Engineer: The site on HsaB, the reductase subunit of an actinomycete flavin-dependent monooxygenase, mixes hydrophobic side chains with charged residues and exposed loop backbone. How does a minibinder cover the greasy parts without stranding polar groups away from water?

The target sequence is: MIIDAGLDGRALREAFGQFPSGVVAVCAEVAGERIGIAASSFVPLSLDPPLVAVCIQNTSTTWPRLRRSPRIGISVLGEGHDQAVLSLAAKTGDRFAGLLTRTNDGGALFIDGAGLALDTSVQQEVPAGDHRIVVMGVREIHTQVGVAPIVFHRSSLRRLHQEPA

The starting binder is: SYYYPIYVMDKDGKEVLLYRFPLDPEEEQPSEEEQEELGQKAQAWVTAKANGEDQDVIDDALQAFYELLLDLYLDPLNAN

This is the structural model for those sequences.
Amino acid sequence: MIIDAGLDGRALREAFGQFPSGVVAVCAEVAGERIGIAASSFVPLSLDPPLVAVCIQNTSTTWPRLRRSPRIGISVLGEGHDQAVLSLAAKTGDRFAGLLTRTNDGGALFIDGAGLALDTSVQQEVPAGDHRIVVMGVREIHTQVGVAPIVFHRSSLRRLHQEPA
Amino acid sequence: SYYYPIYVMDKDGKEVLLYRFPLDPEEEQPSEEEQEELGQKAQAWVTAKANGEDQDVIDDALQAFYELLLDLYLDPLNAN
């Protein structure tokens, strides 16, 4: 079969979906309001200095609100978080209704039960086509043992294959 | 808060909540036909899984459900 993906946005999104990723929640609380998105574009970037990156659409109406927080929480979502992913990705409505969260003193907001939680601050935003690469300094790390990640692949939330004992 | 619930019938014929996600009732909603199609795709996936179909059949049904769900109700996760 000859694959002619074309270079329109839907064809590209479908092709990019062949690359498996995790899902992160990128969240903060600003003036008592919980703000966040779900994203598949998380990259661990640098060890020294400790940096991560997330790619954000230039048209995001959420990012300008998140950007007002001094700290932003990044939660790497696990197998128990299918509902959290759907809620945080919702086009409308209260994305946090029914979610258990914690906020630290700097405004970074975390989803309970995540296997990795990163307290971050924005260091740089790099234009890249119709997105920006948001580079964040990692200020604090919390891990929870035994939380298998959720996988995003072919537009679907999936699980890692459990290896035989 | 207002939610869009997705219900499916389990193997015993009971209606169960599969997922729900928030919505704003003041925003434009997908058509009734689109909502019905989404429910049918959710049901197809759950039925394939309950019947123990081949994994590729289950995966295709899951993908079809999620593709429509993302199109109608969710922001895209790819390159986001």

Analyst: We can compare each variant with the reference, meaning the best design so far. All the structures and binding outcomes are computer predictions based on a modelled interface, with nothing measured.

Engineer: Take Leu62→Ala/Leu77→Phe. Binder Leu62, in the second helix, rests on target Ser156. Leu77, in the binder's tail loop, contacts target Ala38, Val85 and Phe152, and its backbone hydrogen-bonds to Ser40.

Analyst: This is a far poorer predicted binder than the start. It has no reliable docked position, so its contacts are unknown. The ring may be too bulky for the leucine's place, but either edit could be responsible.

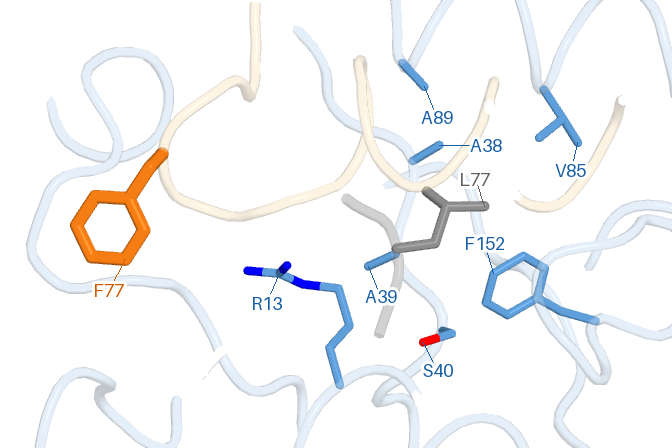
Leu77→Phe is overlaid on the reference pose near target Ala38, Val85 and Phe152, with the old side chain gray, the new one orange and the target blue. Dashes in these pictures mark polar contacts in a single prediction; the description keeps to bonds found in a majority of the models.

Engineer: What about Pro22→Ser/Asn80→Leu? Pro22, on the binder's second strand, sits against target Ser87, Ala90, Gly93 and Asp94. The terminal Asn80 only grazes target Gln57 and His131.

Analyst: Again the predicted binder is much poorer, and it cannot be placed with confidence. Losing proline's rigid, compact ring is a plausible cause, though the terminal edit may contribute.

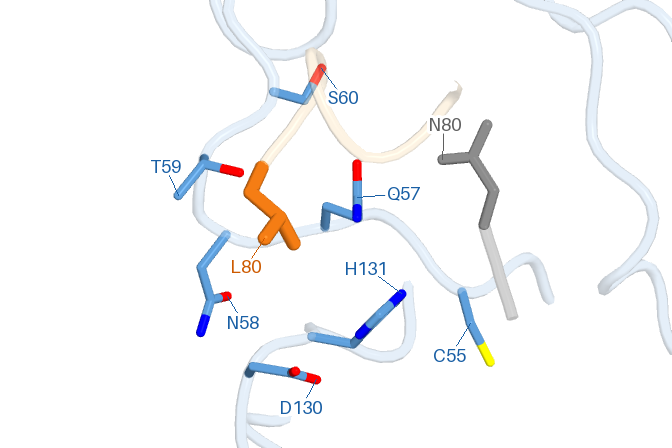
Asn80→Leu is overlaid on the reference pose beside target Gln57, Ser60 and His131.

Engineer: And Leu23→Ile/Leu70→Phe? Binder Leu23, in a loop, brushes target Thr92 and Gly93, while Leu70, in the second helix, lies against target Phe152 and Ser155.

Analyst: That pair makes a far better predicted binder and becomes the reference. Ile23 stays peripheral, Phe70 meets target Phe152, and binder Leu77 gains contact with target Val23. Pairing two aromatic rings is the likelier benefit, although neither edit is tested alone.

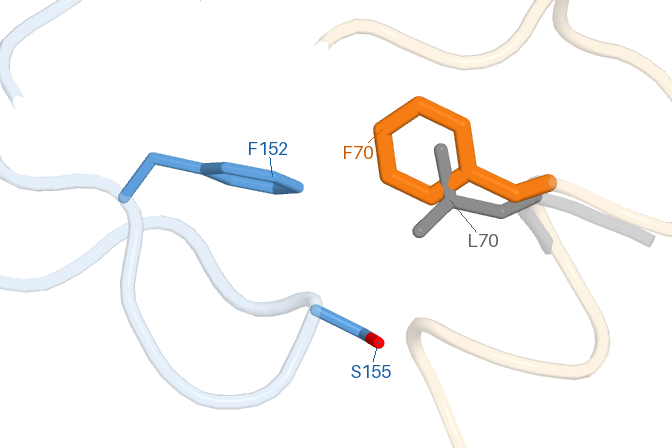
Leu70→Phe is shown with target Phe152 and Ser155.

Engineer: Consider Ile23→Val/Asp59→Tyr. Ile23 skims target Thr92 and Gly93, and Asp59, in the binder's second helix, forms a salt bridge with target Arg158.

Analyst: Predicted binding is about the same, so the reference stands. Val23 remains at the margin. Tyr59 hydrogen-bonds to target His153 and lies along it, Arg154 and Arg158, perhaps making up for the lost charge pair.

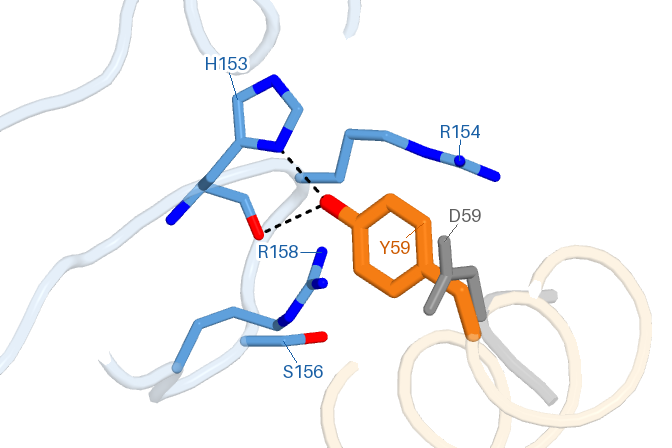
Asp59→Tyr is shown with target His153, Arg154 and Arg158.

Engineer: How does Tyr73→Phe/Leu77→Ser fare? Binder Tyr73, at the helix end, shares a backbone hydrogen bond with target Lys91. Leu77 touches target Val23, Ala38 and Phe152 and bonds through its backbone to Ser40.

Analyst: It is a much poorer predicted binder. Phe73 keeps the backbone bond, but Ser77 loses the leucine's contacts and sits by target Gln57. A small polar side chain probably cannot hold the tail on that hydrophobic patch.

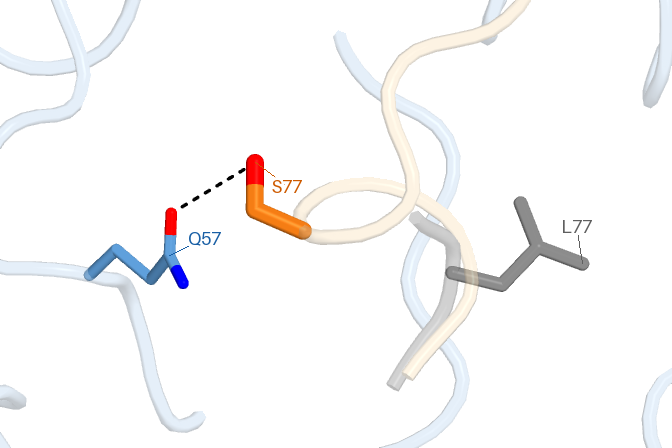
Leu77→Ser is shown near target Gln57, with the reference binder overlaid on the variant's pose.

Engineer: What happens with Pro22→Tyr/Tyr66→Trp? Pro22 contacts target Ser87, Ala90, Gly93 and Asp94. Tyr66, in the binder's second helix, covers target Ser155, Ser156 and Leu157.

Analyst: The result is a poorer predicted binder. Tyr22 exchanges the proline's partners for target Ala97, and Trp66 trades target Ser155 for Leu86. Either larger ring may fit less closely than the one it replaces.

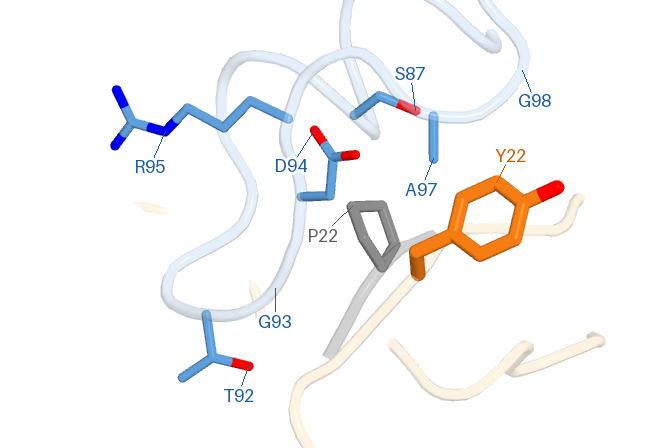
Pro22→Tyr is shown with target Ser87, Gly93, Asp94 and Ala97.

Engineer: Take Tyr3→Phe/Leu62→Ala. Tyr3, on the binder's first strand, touches target Ala97 and hydrogen-bonds to its backbone. Leu62 still rests on target Ser156.

Analyst: This is a better predicted binder, and both edits carry forward. Phe3 touches Ala97 without the hydrogen bond, and Ala62 hardly reaches Ser156, so the contacts don't explain the gain. It does suggest that Phe77 is the problem in the earlier variant containing Ala62.

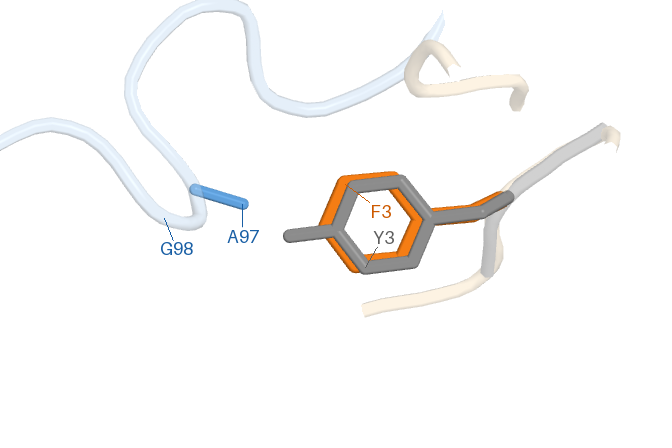
Tyr3→Phe is shown with target Ala97 and Gly98.

Engineer: And Pro22→Val/Phe70→Arg? The proline still meets target Ser87, Ala90, Gly93 and Asp94, and Phe70 leans on target Phe152.

Analyst: Together they give a far poorer predicted binder. Val22 retains only Gly93 and Asp94, while Arg70 ends up near target Arg13. Repulsion between the arginines and lost packing at both positions could each contribute.

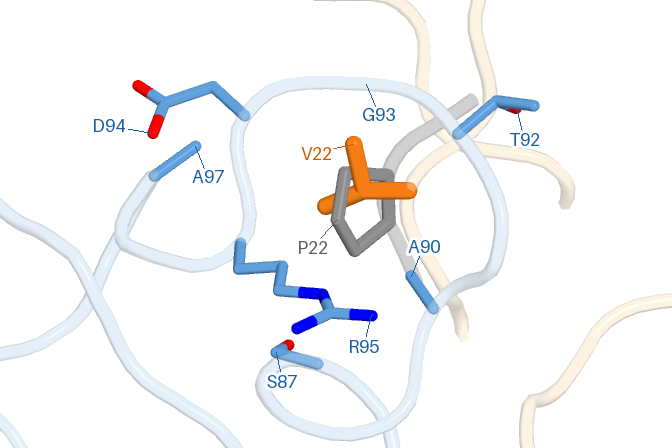
Pro22→Val is shown with target Ser87, Ala90, Gly93 and Asp94.

Engineer: What about Leu77→Pro/Ala79→Glu in the tail? Leu77 contacts target Val23, Ala38 and Phe152, and the backbone of Ala79 hydrogen-bonds to target His131.

Analyst: It is a comparable predicted binder, so neither edit is kept. Pro77 contacts target Val23, Ala39, Ser40 and Phe152, with backbone bonds to Ser40. Glu79 makes a salt bridge with target Arg13 and a backbone bond to Gln57. Compact, nonpolar proline seems able to stand in for leucine, though the new charge pair could mask a cost.

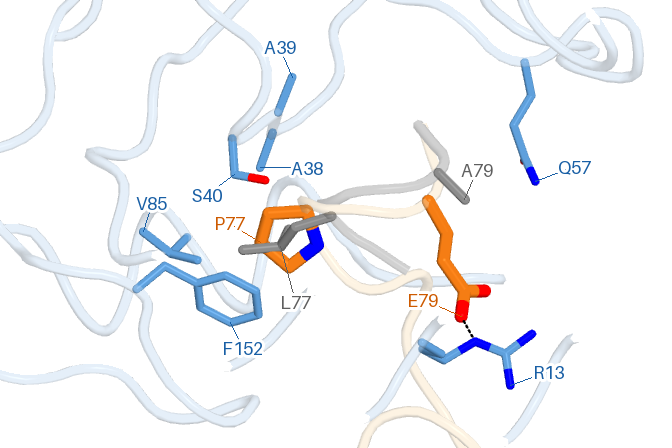
Leu77→Pro/Ala79→Glu is shown with target Arg13, Ser40, Gln57 and Phe152.

Engineer: How does Ile23→Thr do alone? The isoleucine makes only glancing contact with target Thr92 and Gly93.

Analyst: Predicted binding is essentially unchanged, and Ile23 stays. Threonine grazes the same residues, while binder Leu77 regains a backbone bond to target Ser40. Position 23 is probably too peripheral for its polarity to matter much.

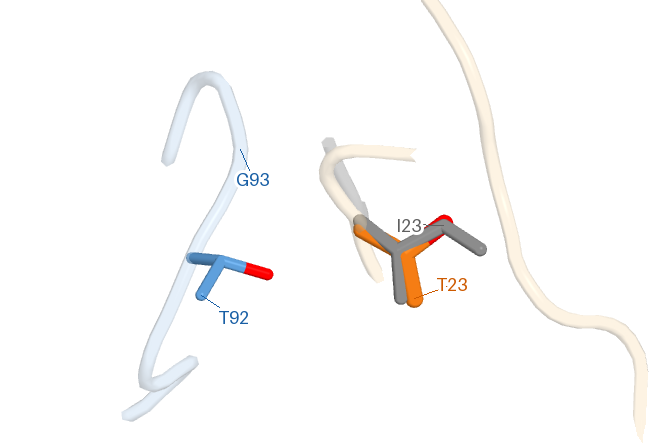
Ile23→Thr is shown with target Thr92 and Gly93.

Engineer: Consider Asp24→Leu/Leu77→Met. Asp24, in a binder loop, touches target Thr92 and bonds to it through the backbone. Leu77 sits on target Val23, Ala38 and Phe152.

Analyst: That variant is a far poorer predicted binder. Leu24 loses the bond and scarcely reaches target Lys91 and Thr92, and binder Pro25 replaces Glu27 against Thr92. Met77 keeps the leucine's partners and adds target Val85. The disturbed loop may be to blame, or methionine's greater flexibility.

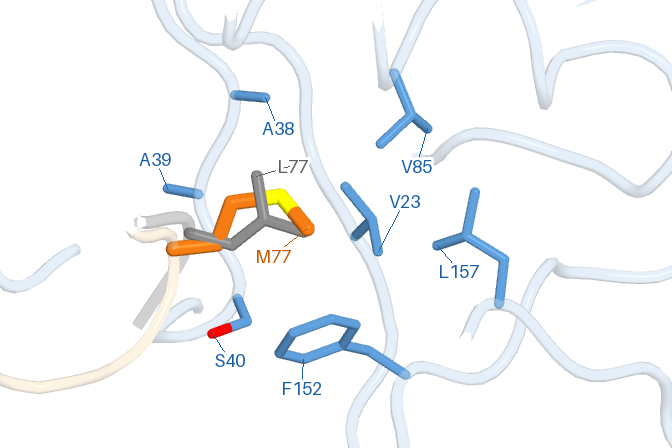
Leu77→Met is shown with target Val23, Ala38, Val85 and Phe152.

Engineer: And Phe21→Leu/Tyr66→Arg? Phe21, on the binder's second strand, presses on target Leu86, and Tyr66 spans target Ser155 to Leu157.

Analyst: A much poorer predicted binder results. Leu21 still meets Leu86, but Arg66 keeps only Ser155. Binder Tyr19 also loses target Asp82, and binder Leu69 loses Leu86. Arginine is probably a poor replacement for a flat ring on this uncharged stretch.

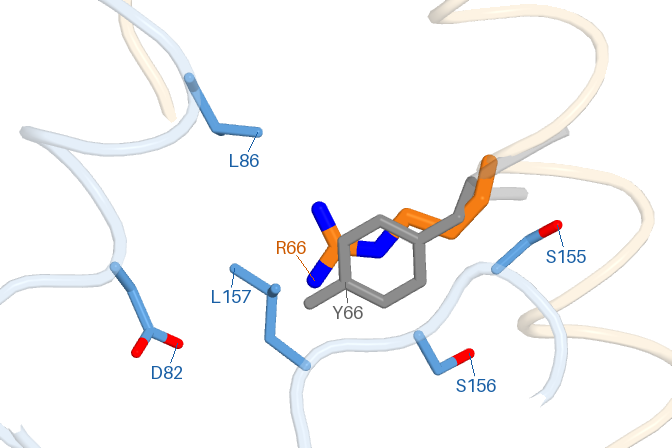
Tyr66→Arg is shown with target Leu86, Ser155, Ser156 and Leu157.

Engineer: What about Tyr66→Leu/Leu72→Trp? Tyr66 has those same partners, and Leu72, further along the binder helix, just reaches target Lys91.

Analyst: This too is a far poorer predicted binder. Leu66 holds only target Ser156, Trp72 remains marginal, and binder Asp71 loses its backbone bond to Lys91. Hydrophobicity alone appears insufficient at position 66, though the tryptophan may share the blame.

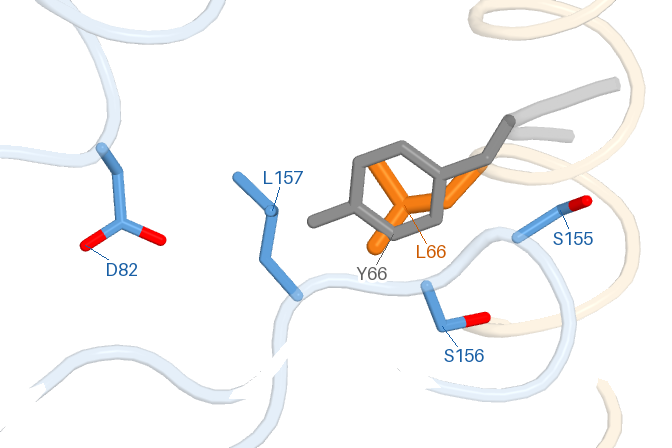
Tyr66→Leu is shown with target Ser155, Ser156 and Leu157.

Engineer: Take Phe21→Ile by itself. The ring's partner is target Leu86.

Analyst: It is a better predicted binder and becomes the reference. Ile21 keeps the Leu86 contact, and binder Asn80 gains one with target Ile37. Isoleucine's beta branching suits a strand and may steady it, which leucine would do less well, but the local contacts don't settle the reason.

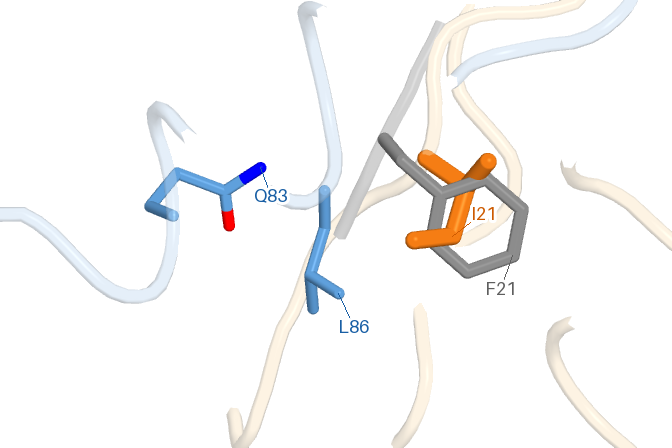
Phe21→Ile is shown with target Gln83 and Leu86.

Engineer: How does Tyr19→Glu/Glu67→Leu fare? Tyr19, on that binder strand, hydrogen-bonds to target Asp82 and lies against it and Leu86. Glu67, in the second helix, brushes target Ser155.

Analyst: The predicted binder is poorer. Glu19 still touches Leu86 but brings a negative charge near Asp82. Leu67 contacts target Glu14 and Ser155, and the tail shifts, with binder Asn78 losing target Ala38 and Ala39. Charge repulsion is a likely cause, though it isn't isolated.

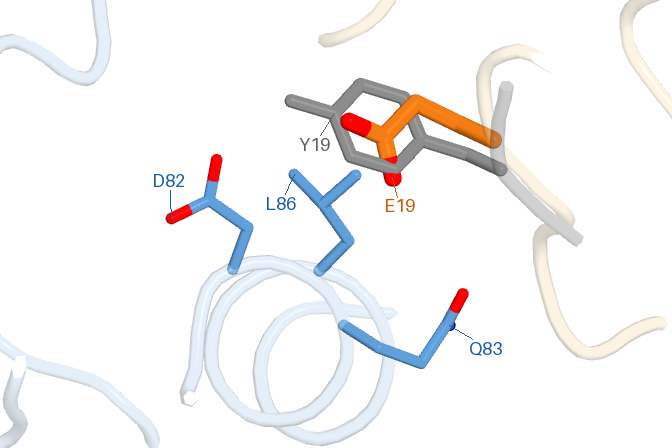
Tyr19→Glu is shown with target Asp82, Gln83 and Leu86.

Engineer: Which design comes out best overall?

Analyst: The one carrying Tyr3→Phe/Phe21→Ile/Leu23→Ile/Leu62→Ala/Leu70→Phe. It is a far better predicted binder than the start, with a confidently modelled interface.

Its sequence is: SYFYPIYVMDKDGKEVLLYRIPIDPEEEQPSEEEQEELGQKAQAWVTAKANGEDQDVIDDAAQAFYELLFDLYLDPLNAN

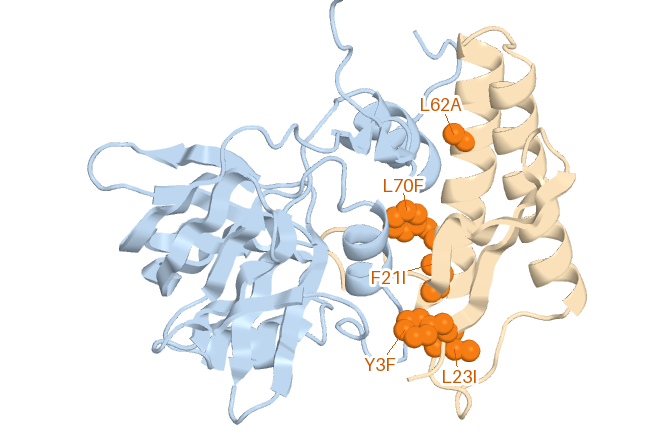
The whole final complex shows the target in pale blue and the binder in pale orange, with side chains that differ from the start as orange spheres.

Engineer: So what does this target want from a binder?

Analyst: The predictions favor closely fitting side chains. On the binder's helix, that means Phe70 against target Phe152 and Tyr66 across target Ser155 to Leu157. On its strand, they favor Ile21 on target Leu86, Pro22 against target Ser87 and the following loop, and Tyr19 bonding to target Asp82. The tail is best served by a compact nonpolar residue at 77, leucine or perhaps proline, against target Val23 and Phe152.

Around these, the best model keeps backbone bonds to target Lys91 and Thr92 and sets acidic side chains against target Arg95, Arg154 and Arg158. Binder positions 23 and 59 appear tolerant. Most edits come in pairs, so individual effects are inferences, but the predictions argue against placing like charges near target Arg13 or Asp82, replacing binder Pro22 or Tyr66, loosening the loop at binder Asp24, or putting a polar, aromatic or long flexible side chain at 77.